Q: The target is the MazG putative catalytic core domain-containing protein, an NTP pyrophosphohydrolase from Sciscionella marina: MDIFETIQKERQRQEDKWGQQNHDNYRWLAILTEEVGELSQSILHDEFGGRAAGMTRTELIHVAAVAVQWLECMLRNE

The starting binder is a nanobody: DVQLVESGGGSVQAGGSLRLSCAASGKPLSRFVVGWFRQAPGKEREGVAAGASKLDWTYYADSVKGRFTVSLDNAENTVYLQMNSLKPEDTALYYCAASTMLFLSGLKPEYVNYWGQGTQVTVSS

Here is the predicted structure of the unmutated complex.
């Protein structure tokens, strides 16, 4: 599996679901931080149990995709 | 909401050069990843070259590196493909493309938002 292709497909899924997003850097940082929180939840649930167990790779892909989306927004608006 | 119109195709002998142009209307191309794809008969459309001028980023397919150059003229809202040292295997219908998303794993047509109609390039031996 190509890691960059996997991130690319998540970016397309985000576009399909929410459309183009334009936010300032503060809001993008908040969005990114929320996704890191989902990643943290998966890691904790792997250890202690919970519904988010087994999602660590998926959430890490989401973190990467949000960072890419933030850069795309900067391209459009700078 | 963006229209792309290609020009500059034609026939040339191997070793020759051509410059393709793609004029855009509607929105500035500087807000997009812009570039070129091509499709030979019986083959899938493939990415050739692209750039995002604000990011100092360019991409070239291995088969065209060192021979082709993509560039953007912001004043004319036009993207160019300078094709040098042309080979018969470069024969294809060339399409201008624009995308609001970055290309992370090669230039893939499914992530393109806007296409031109295409311009034919034929390279004879």

How does it sit on the target?

A: Mostly against helices. In CDR2, Lys54 and Leu55 rest on target Leu75, and Lys54 hydrogen-bonds to the backbone of target Glu78. In CDR3, Met101 lies across target Arg11, Gln12, Glu15 and Glu72, while Leu104 meets target Phe4, Ile7, Gln8 and Val68. The backbones of Leu102 and Leu104 hydrogen-bond to target Gln8. Ser105 bonds to target Asp2, Lys108 forms a salt bridge with target Glu5, and Tyr111 covers target Gln8 and Gln12.

Numbering is sequential, not by an antibody scheme. All structures and binding effects here are computed, with no experimental test.

Q: Do Arg31Asn and Leu55Tyr strengthen or weaken the complex?

A: They are predicted to strengthen it. Tyr55 extends leucine's contact with target Leu75 to Leu71 and hydrogen-bonds to both backbones, which a leucine side chain cannot do. In CDR1, Asn31 settles against target Arg76, which arginine only grazes, perhaps because like charges repel. Lys54 gains a bond to target Leu75's backbone, though Met101 leaves target Glu15. Both mutations enter the parent sequence, the best design so far.

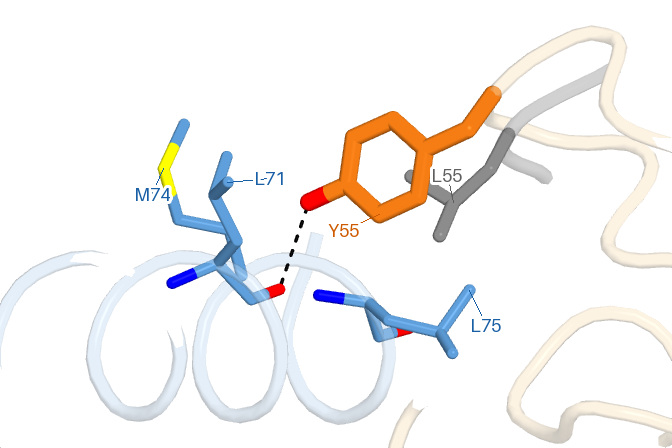
Leu55Tyr, with the old side chain gray, the new one orange, and target Leu71, Met74 and Leu75 blue. The close-ups each come from a single predicted structure, whose polar contacts are dashed; the discussion ignores those that don't recur across predictions.

Q: Would ordering Met101Arg with Ser105Asn give me a better binder?

A: Yes, a better one by prediction. Methionine only lies against target Glu72, whereas Arg101 adds a salt bridge there and a hydrogen bond to target Gln12. That may outweigh the nearby positive charge of target Arg11. Asn105 bonds to target Glu5 instead of Asp2, and Leu102 gains contact with target Val68. Both mutations are kept.

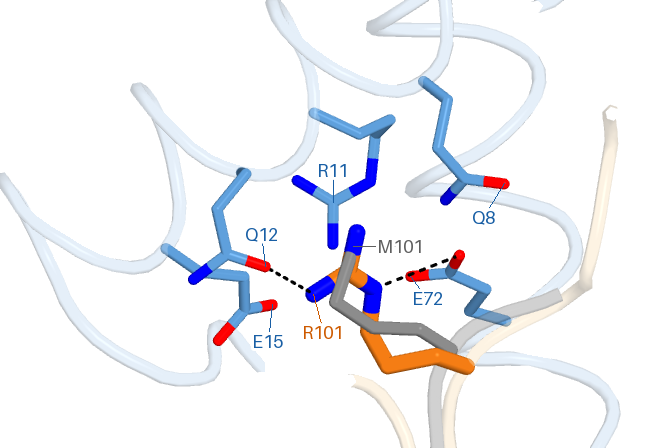
Met101Arg among target Arg11, Gln12 and Glu72.

Q: How do Phe32Leu, Ser53Thr and Asn113Ser change affinity?

A: They probably raise it, according to the modeling, although the contacts don't explain why. Binder position 32 only brushes target Leu75 with either side chain, and positions 53 and 113 have no lasting target contact before or after. All three join the parent sequence.

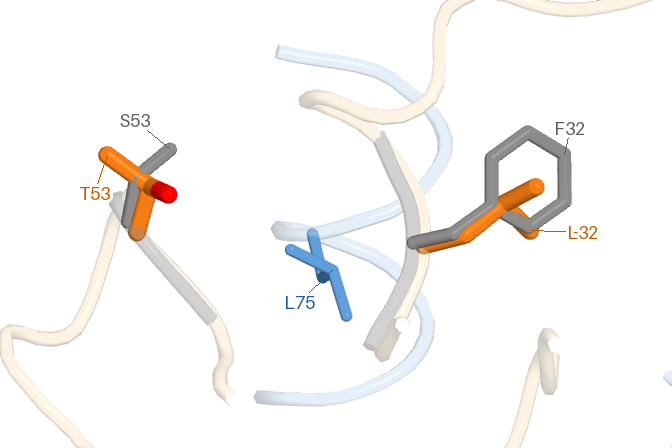
Phe32Leu and Ser53Thr, shown with target Leu75.

Q: Is the variant with Val33Ala and Tyr55Phe going to bind worse?

A: Yes, much worse in the prediction. Phe55 touches target Met74 and Leu75 but loses Leu71 and both backbone hydrogen bonds, suggesting that tyrosine's hydroxyl matters. Leu104 also loses its bond to target Gln8. Binder position 33 remains marginal, though its mutation may contribute. Neither is kept.

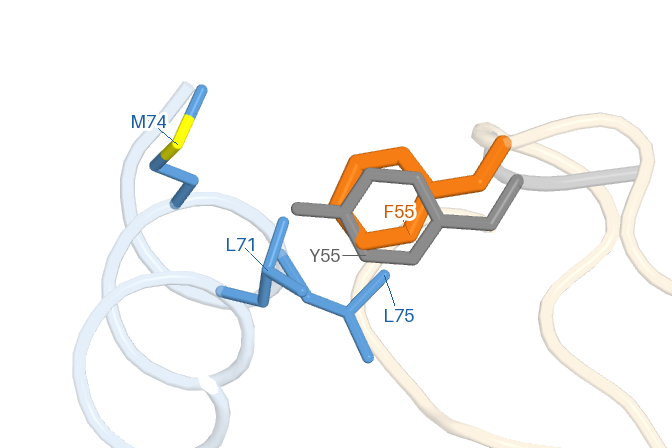
Tyr55Phe beside target Leu71, Met74 and Leu75.

Q: Do Leu104Val and Tyr111Leu make the binder stick better?

A: No, predicted binding is far worse. Val104 keeps leucine's partners, but the shorter side chain may fit less snugly. Leu111 retains target Gln8 and loses Gln12. Leu102 picks up target Leu71 while losing its backbone bond to target Gln8. The parent sequence stands.

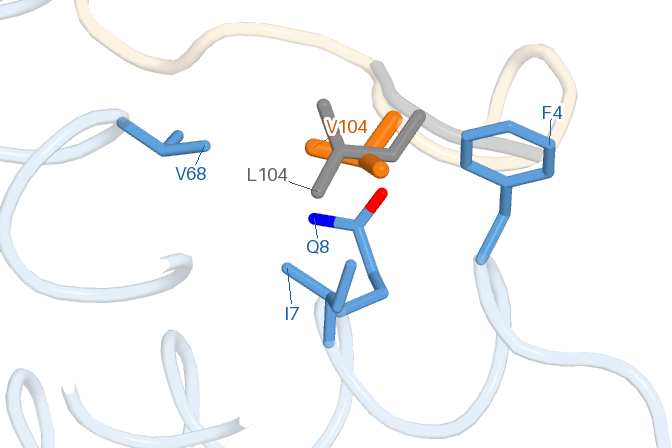
Leu104Val against target Phe4, Ile7, Gln8 and Val68.

Q: Is the complex stronger or weaker with Thr100Ser and Tyr111Phe?

A: Weaker, as modeled. Ser100 still touches target Arg76, and Phe111 still covers target Gln8 and Gln12. The cost may be indirect, since Asn105's hydrogen bond and Lys108's salt bridge to target Glu5 both disappear. Both mutations are dropped.

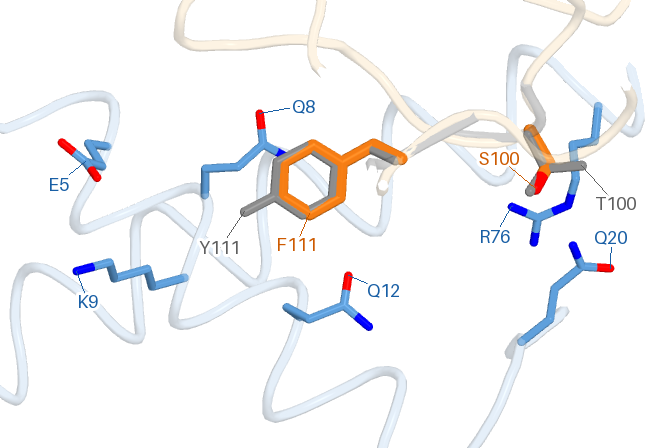
Tyr111Phe and Thr100Ser with target Glu5, Gln8, Gln12 and Arg76.

Q: Would Arg101Lys, Phe103Leu and Lys108Arg give me a better binder?

A: No, a far worse one is expected, so the parent sequence stays. There, Arg101 and Lys108 pair with target Glu72 and Glu5, while Phe103 skims target Gln8. Preserving the charges seems insufficient, but the variant cannot be placed reliably, so its contacts are unknown.

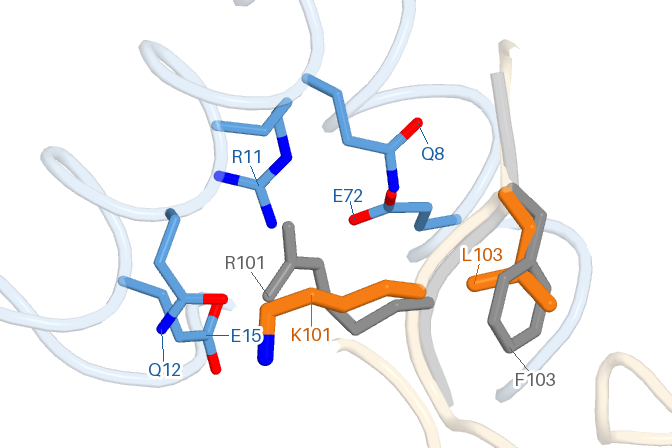
Arg101Lys and Phe103Leu with target Gln8, Gln12 and Glu72.

Q: What do Arg101Gln and Tyr111Trp do to affinity?

A: They lower predicted affinity sharply and are not kept. Neutral Gln101 hydrogen-bonds to target Gln8 and Gln12 but forfeits the salt bridge to target Glu72, a plausible cost. Trp111 keeps tyrosine's partners. Tyr55 also shifts, leaving target Leu71 and trading its backbone bonds for one to target Met74.

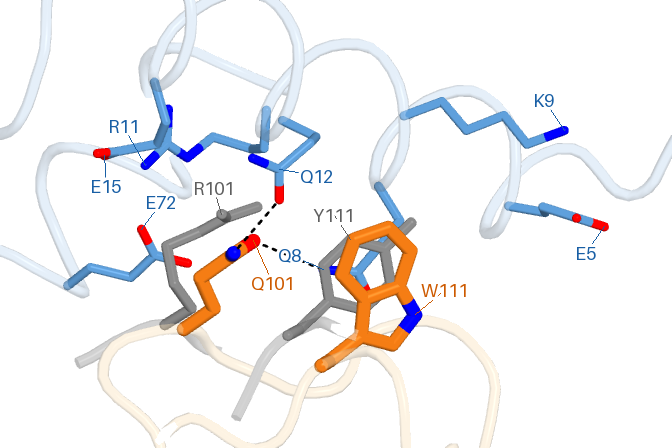
Arg101Gln and Tyr111Trp with target Gln8, Gln12 and Glu72.

Q: Will Val33Met with Tyr111Thr bind worse?

A: Yes, far worse by prediction. Met33 rests on target Leu75, which valine scarcely reaches, but small Thr111 loses target Gln12. Leu104's bond to target Gln8 also goes, as do the polar links from Asn105 and Lys108 to target Glu5. Tyr111 may help position CDR3. Neither mutation is retained.

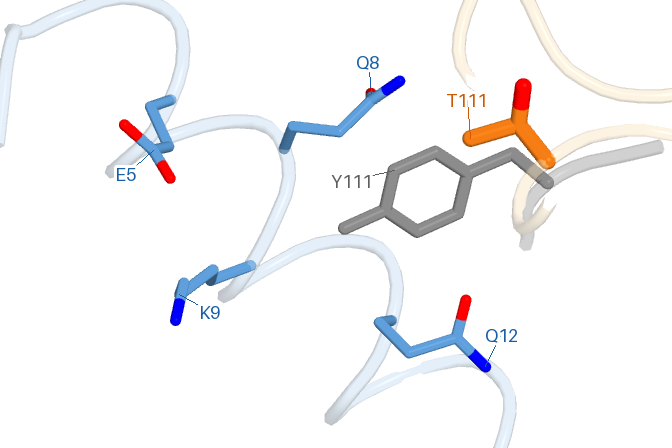
Tyr111Thr near target Glu5, Gln8, Lys9 and Gln12.

Q: Do Leu32Ile, Lys54Gln and Tyr111Asp improve binding?

A: No, computed binding is much worse, with no dependable placement, so the parent sequence stays. Leu32 is peripheral, but Lys54 bonds to the backbones of target Leu75 and Glu78. Its charge may suit that helix end, and aspartate may poorly replace Tyr111's broad ring.

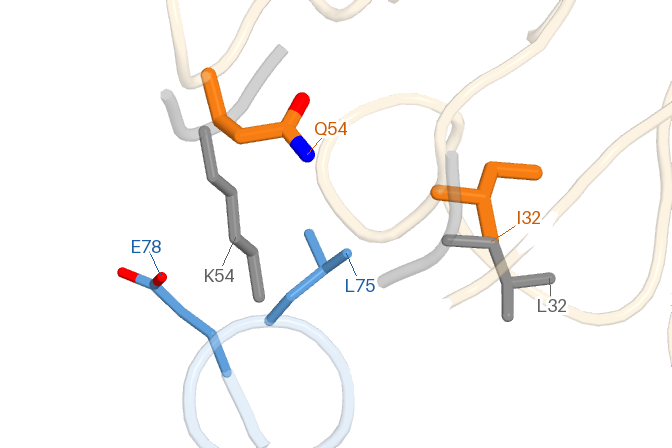
Lys54Gln and Leu32Ile with target Leu75 and Glu78.

Q: Do Leu104Tyr and Asn105His strengthen or weaken the complex?

A: They greatly weaken the modeled complex and are discarded. The new arrangement is uncertain, but tyrosine may crowd leucine's site by target Phe4, Ile7 and Val68, and histidine may not reproduce the bond to target Glu5.

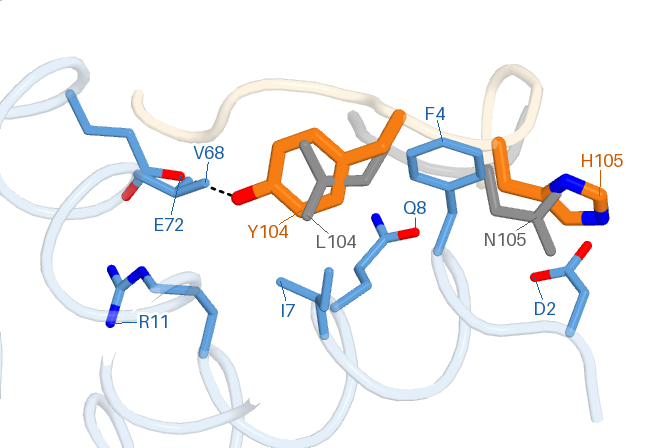
Leu104Tyr and Asn105His with target Phe4, Ile7, Gln8 and Val68.

Q: Would ordering Tyr55Leu with Arg101Tyr get me a better binder?

A: No, the prediction is a much worse one. Leu55 touches only target Leu75, without hydrogen bonds, and Lys54 loses its bond there too. Tyr101 lies on target Arg11, Gln12 and Glu15 and keeps the Gln12 bond, but gives up target Glu72. Packing apparently cannot replace those polar links. The parent sequence is unchanged.

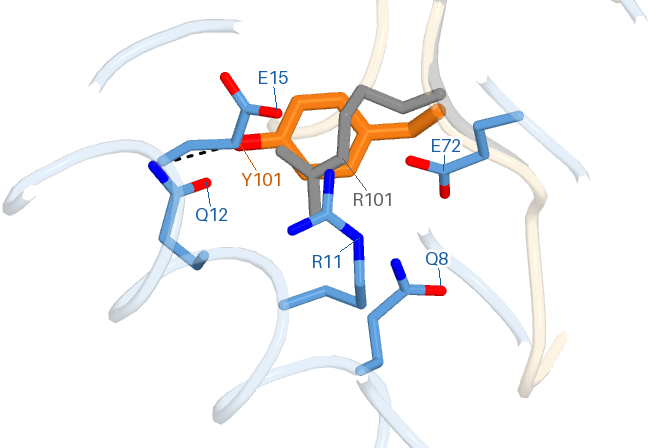
Arg101Tyr among target Arg11, Gln12, Glu15 and Glu72.

Q: How do Leu104Asn, Asn105Gly and Tyr111Asp change affinity?

A: They are expected to lower it steeply, and none is kept. No trustworthy arrangement emerges. Asparagine likely suits Leu104's hydrophobic site poorly, glycine has no side chain for target Glu5, and aspartate removes the ring covering target Gln8 and Gln12.

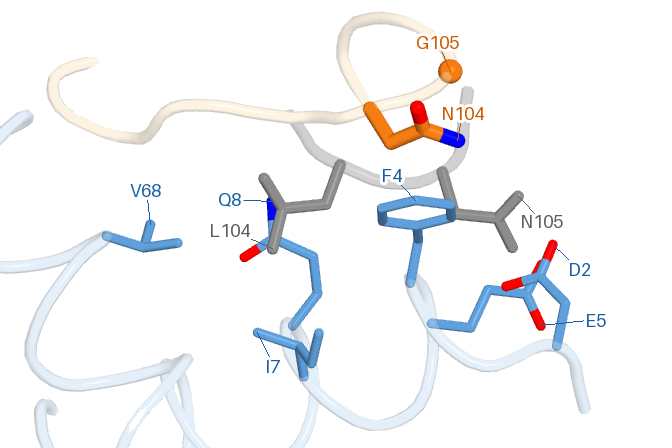
Leu104Asn and Asn105Gly with target Phe4, Glu5, Ile7 and Val68.

Q: Is the variant with Lys54Tyr and Leu102Asn going to bind worse?

A: Yes, far worse as computed, so it is set aside. Its position on the target is unresolved. Possible costs are Lys54's bonds to the target backbone and Leu102's nonpolar contact with target Val68.

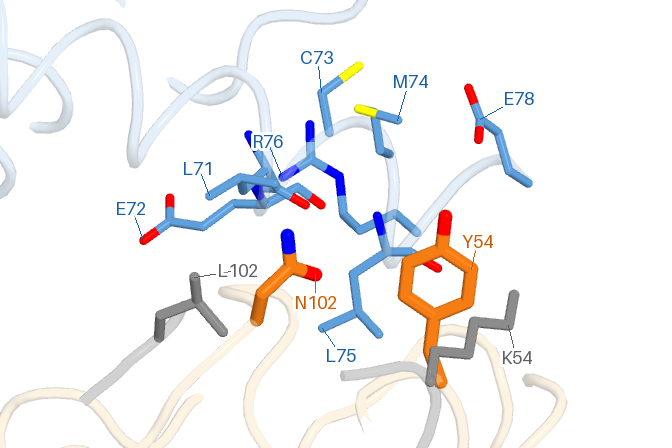
Lys54Tyr and Leu102Asn laid onto the parent's pose, with target Leu71, Glu72, Leu75 and Glu78.

Q: Do Asn31Tyr and Leu104Phe help the binder stick?

A: No, predicted binding falls a long way, and neither is kept. The new contacts are uncertain. Asn31 hydrogen-bonds to target Arg76's backbone in the parent, which tyrosine may not manage, and phenylalanine, though hydrophobic, may be the wrong shape for Leu104's site.

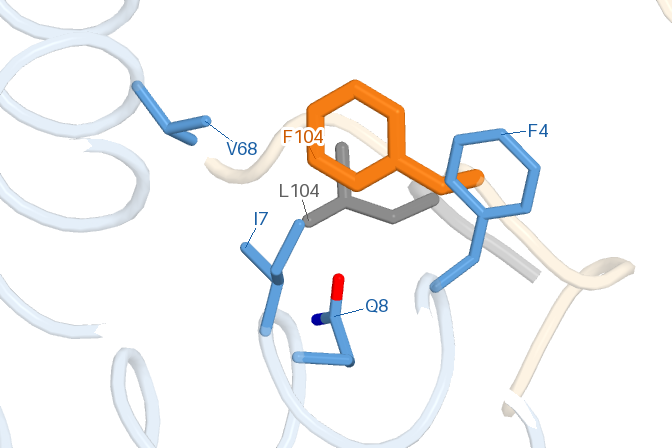
Leu104Phe with target Phe4, Ile7, Gln8 and Val68.

Q: Is the complex stronger or weaker with Arg101Phe, Phe103Leu and Tyr111Trp?

A: Much weaker in the modeling, with no settled orientation. Phenylalanine cannot supply arginine's salt bridge to target Glu72 or hydrogen bond to target Gln12, though the other mutations, both near target Gln8, may also matter. The parent sequence holds.

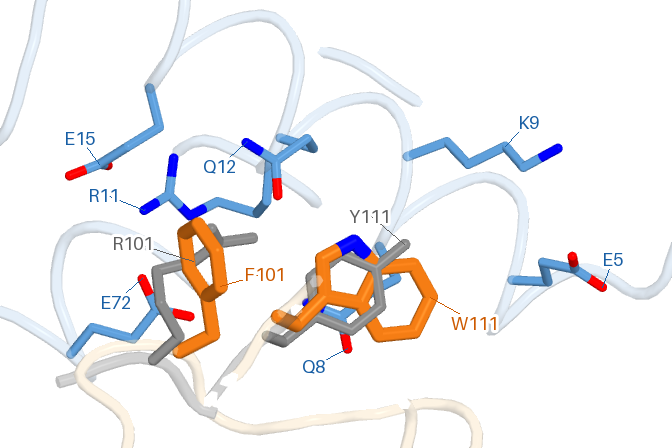
Arg101Phe and Tyr111Trp with target Gln8, Gln12 and Glu72.

Q: Would Thr53Pro with Asn105Tyr be a better binder?

A: No, it is predicted to be far worse and is dropped. Without a reliable placement, reasons are tentative. Thr53 makes no steady contact, but proline could distort CDR2, and tyrosine may be too bulky where Asn105 meets target Phe4 and Glu5.

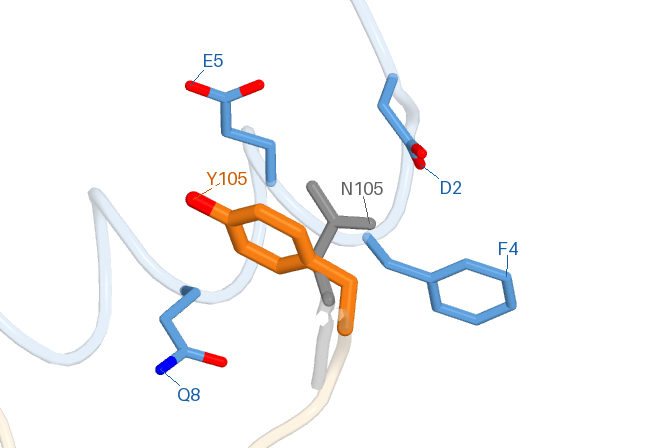
Asn105Tyr with target Asp2, Phe4, Glu5 and Gln8.

Q: How does affinity respond to Tyr55Ile, Leu102Arg and Tyr111Thr?

A: Its computed value drops heavily, and none is kept. The binding geometry is unclear. Isoleucine lacks Tyr55's hydroxyl, arginine could put charge against nonpolar target Val68, and threonine may fall short of target Gln12.

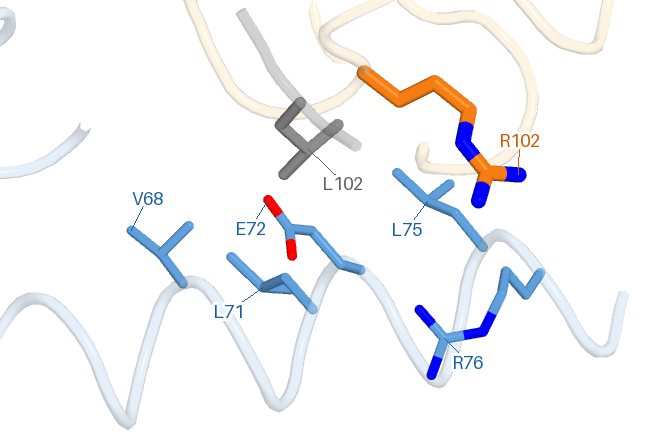
Leu102Arg with target Val68, Leu71, Glu72, Leu75 and Arg76.

Q: Which design is best overall?

A: The one carrying Arg31Asn, Phe32Leu, Ser53Thr, Leu55Tyr, Met101Arg, Ser105Asn and Asn113Ser. It is predicted to bind far better than the start, with a confidently modeled interface: DVQLVESGGGSVQAGGSLRLSCAASGKPLSNLVVGWFRQAPGKEREGVAAGATKYDWTYYADSVKGRFTVSLDNAENTVYLQMNSLKPEDTALYYCAASTRLFLNGLKPEYVSYWGQGTQVTVSS

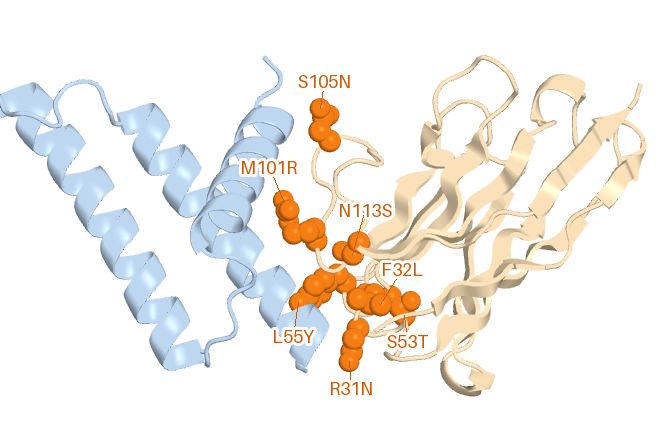
The final complex, with the target pale blue, the binder pale orange, and side chains that differ from the start as orange spheres.

Q: What does this target want from a binder?

A: At the end of the target's last helix, the predictions favor side chains that both pack and hydrogen-bond to backbone: the binder's Asn31, Lys54 and Tyr55. In CDR3, they favor Arg101 for target Glu72 and Gln12, leucines at 102 and 104 for the hydrophobic patch around target Val68, Asn105 and Lys108 for target Glu5, and Tyr111 over target Gln8 and Gln12.

Every variant combines mutations, so individual roles are inferred. With that caution, the predictions argue against losing the hydroxyl at binder position 55, replacing Arg101 or Tyr111 even conservatively, making 102 or 104 polar, resizing 104, or putting a ring at 105.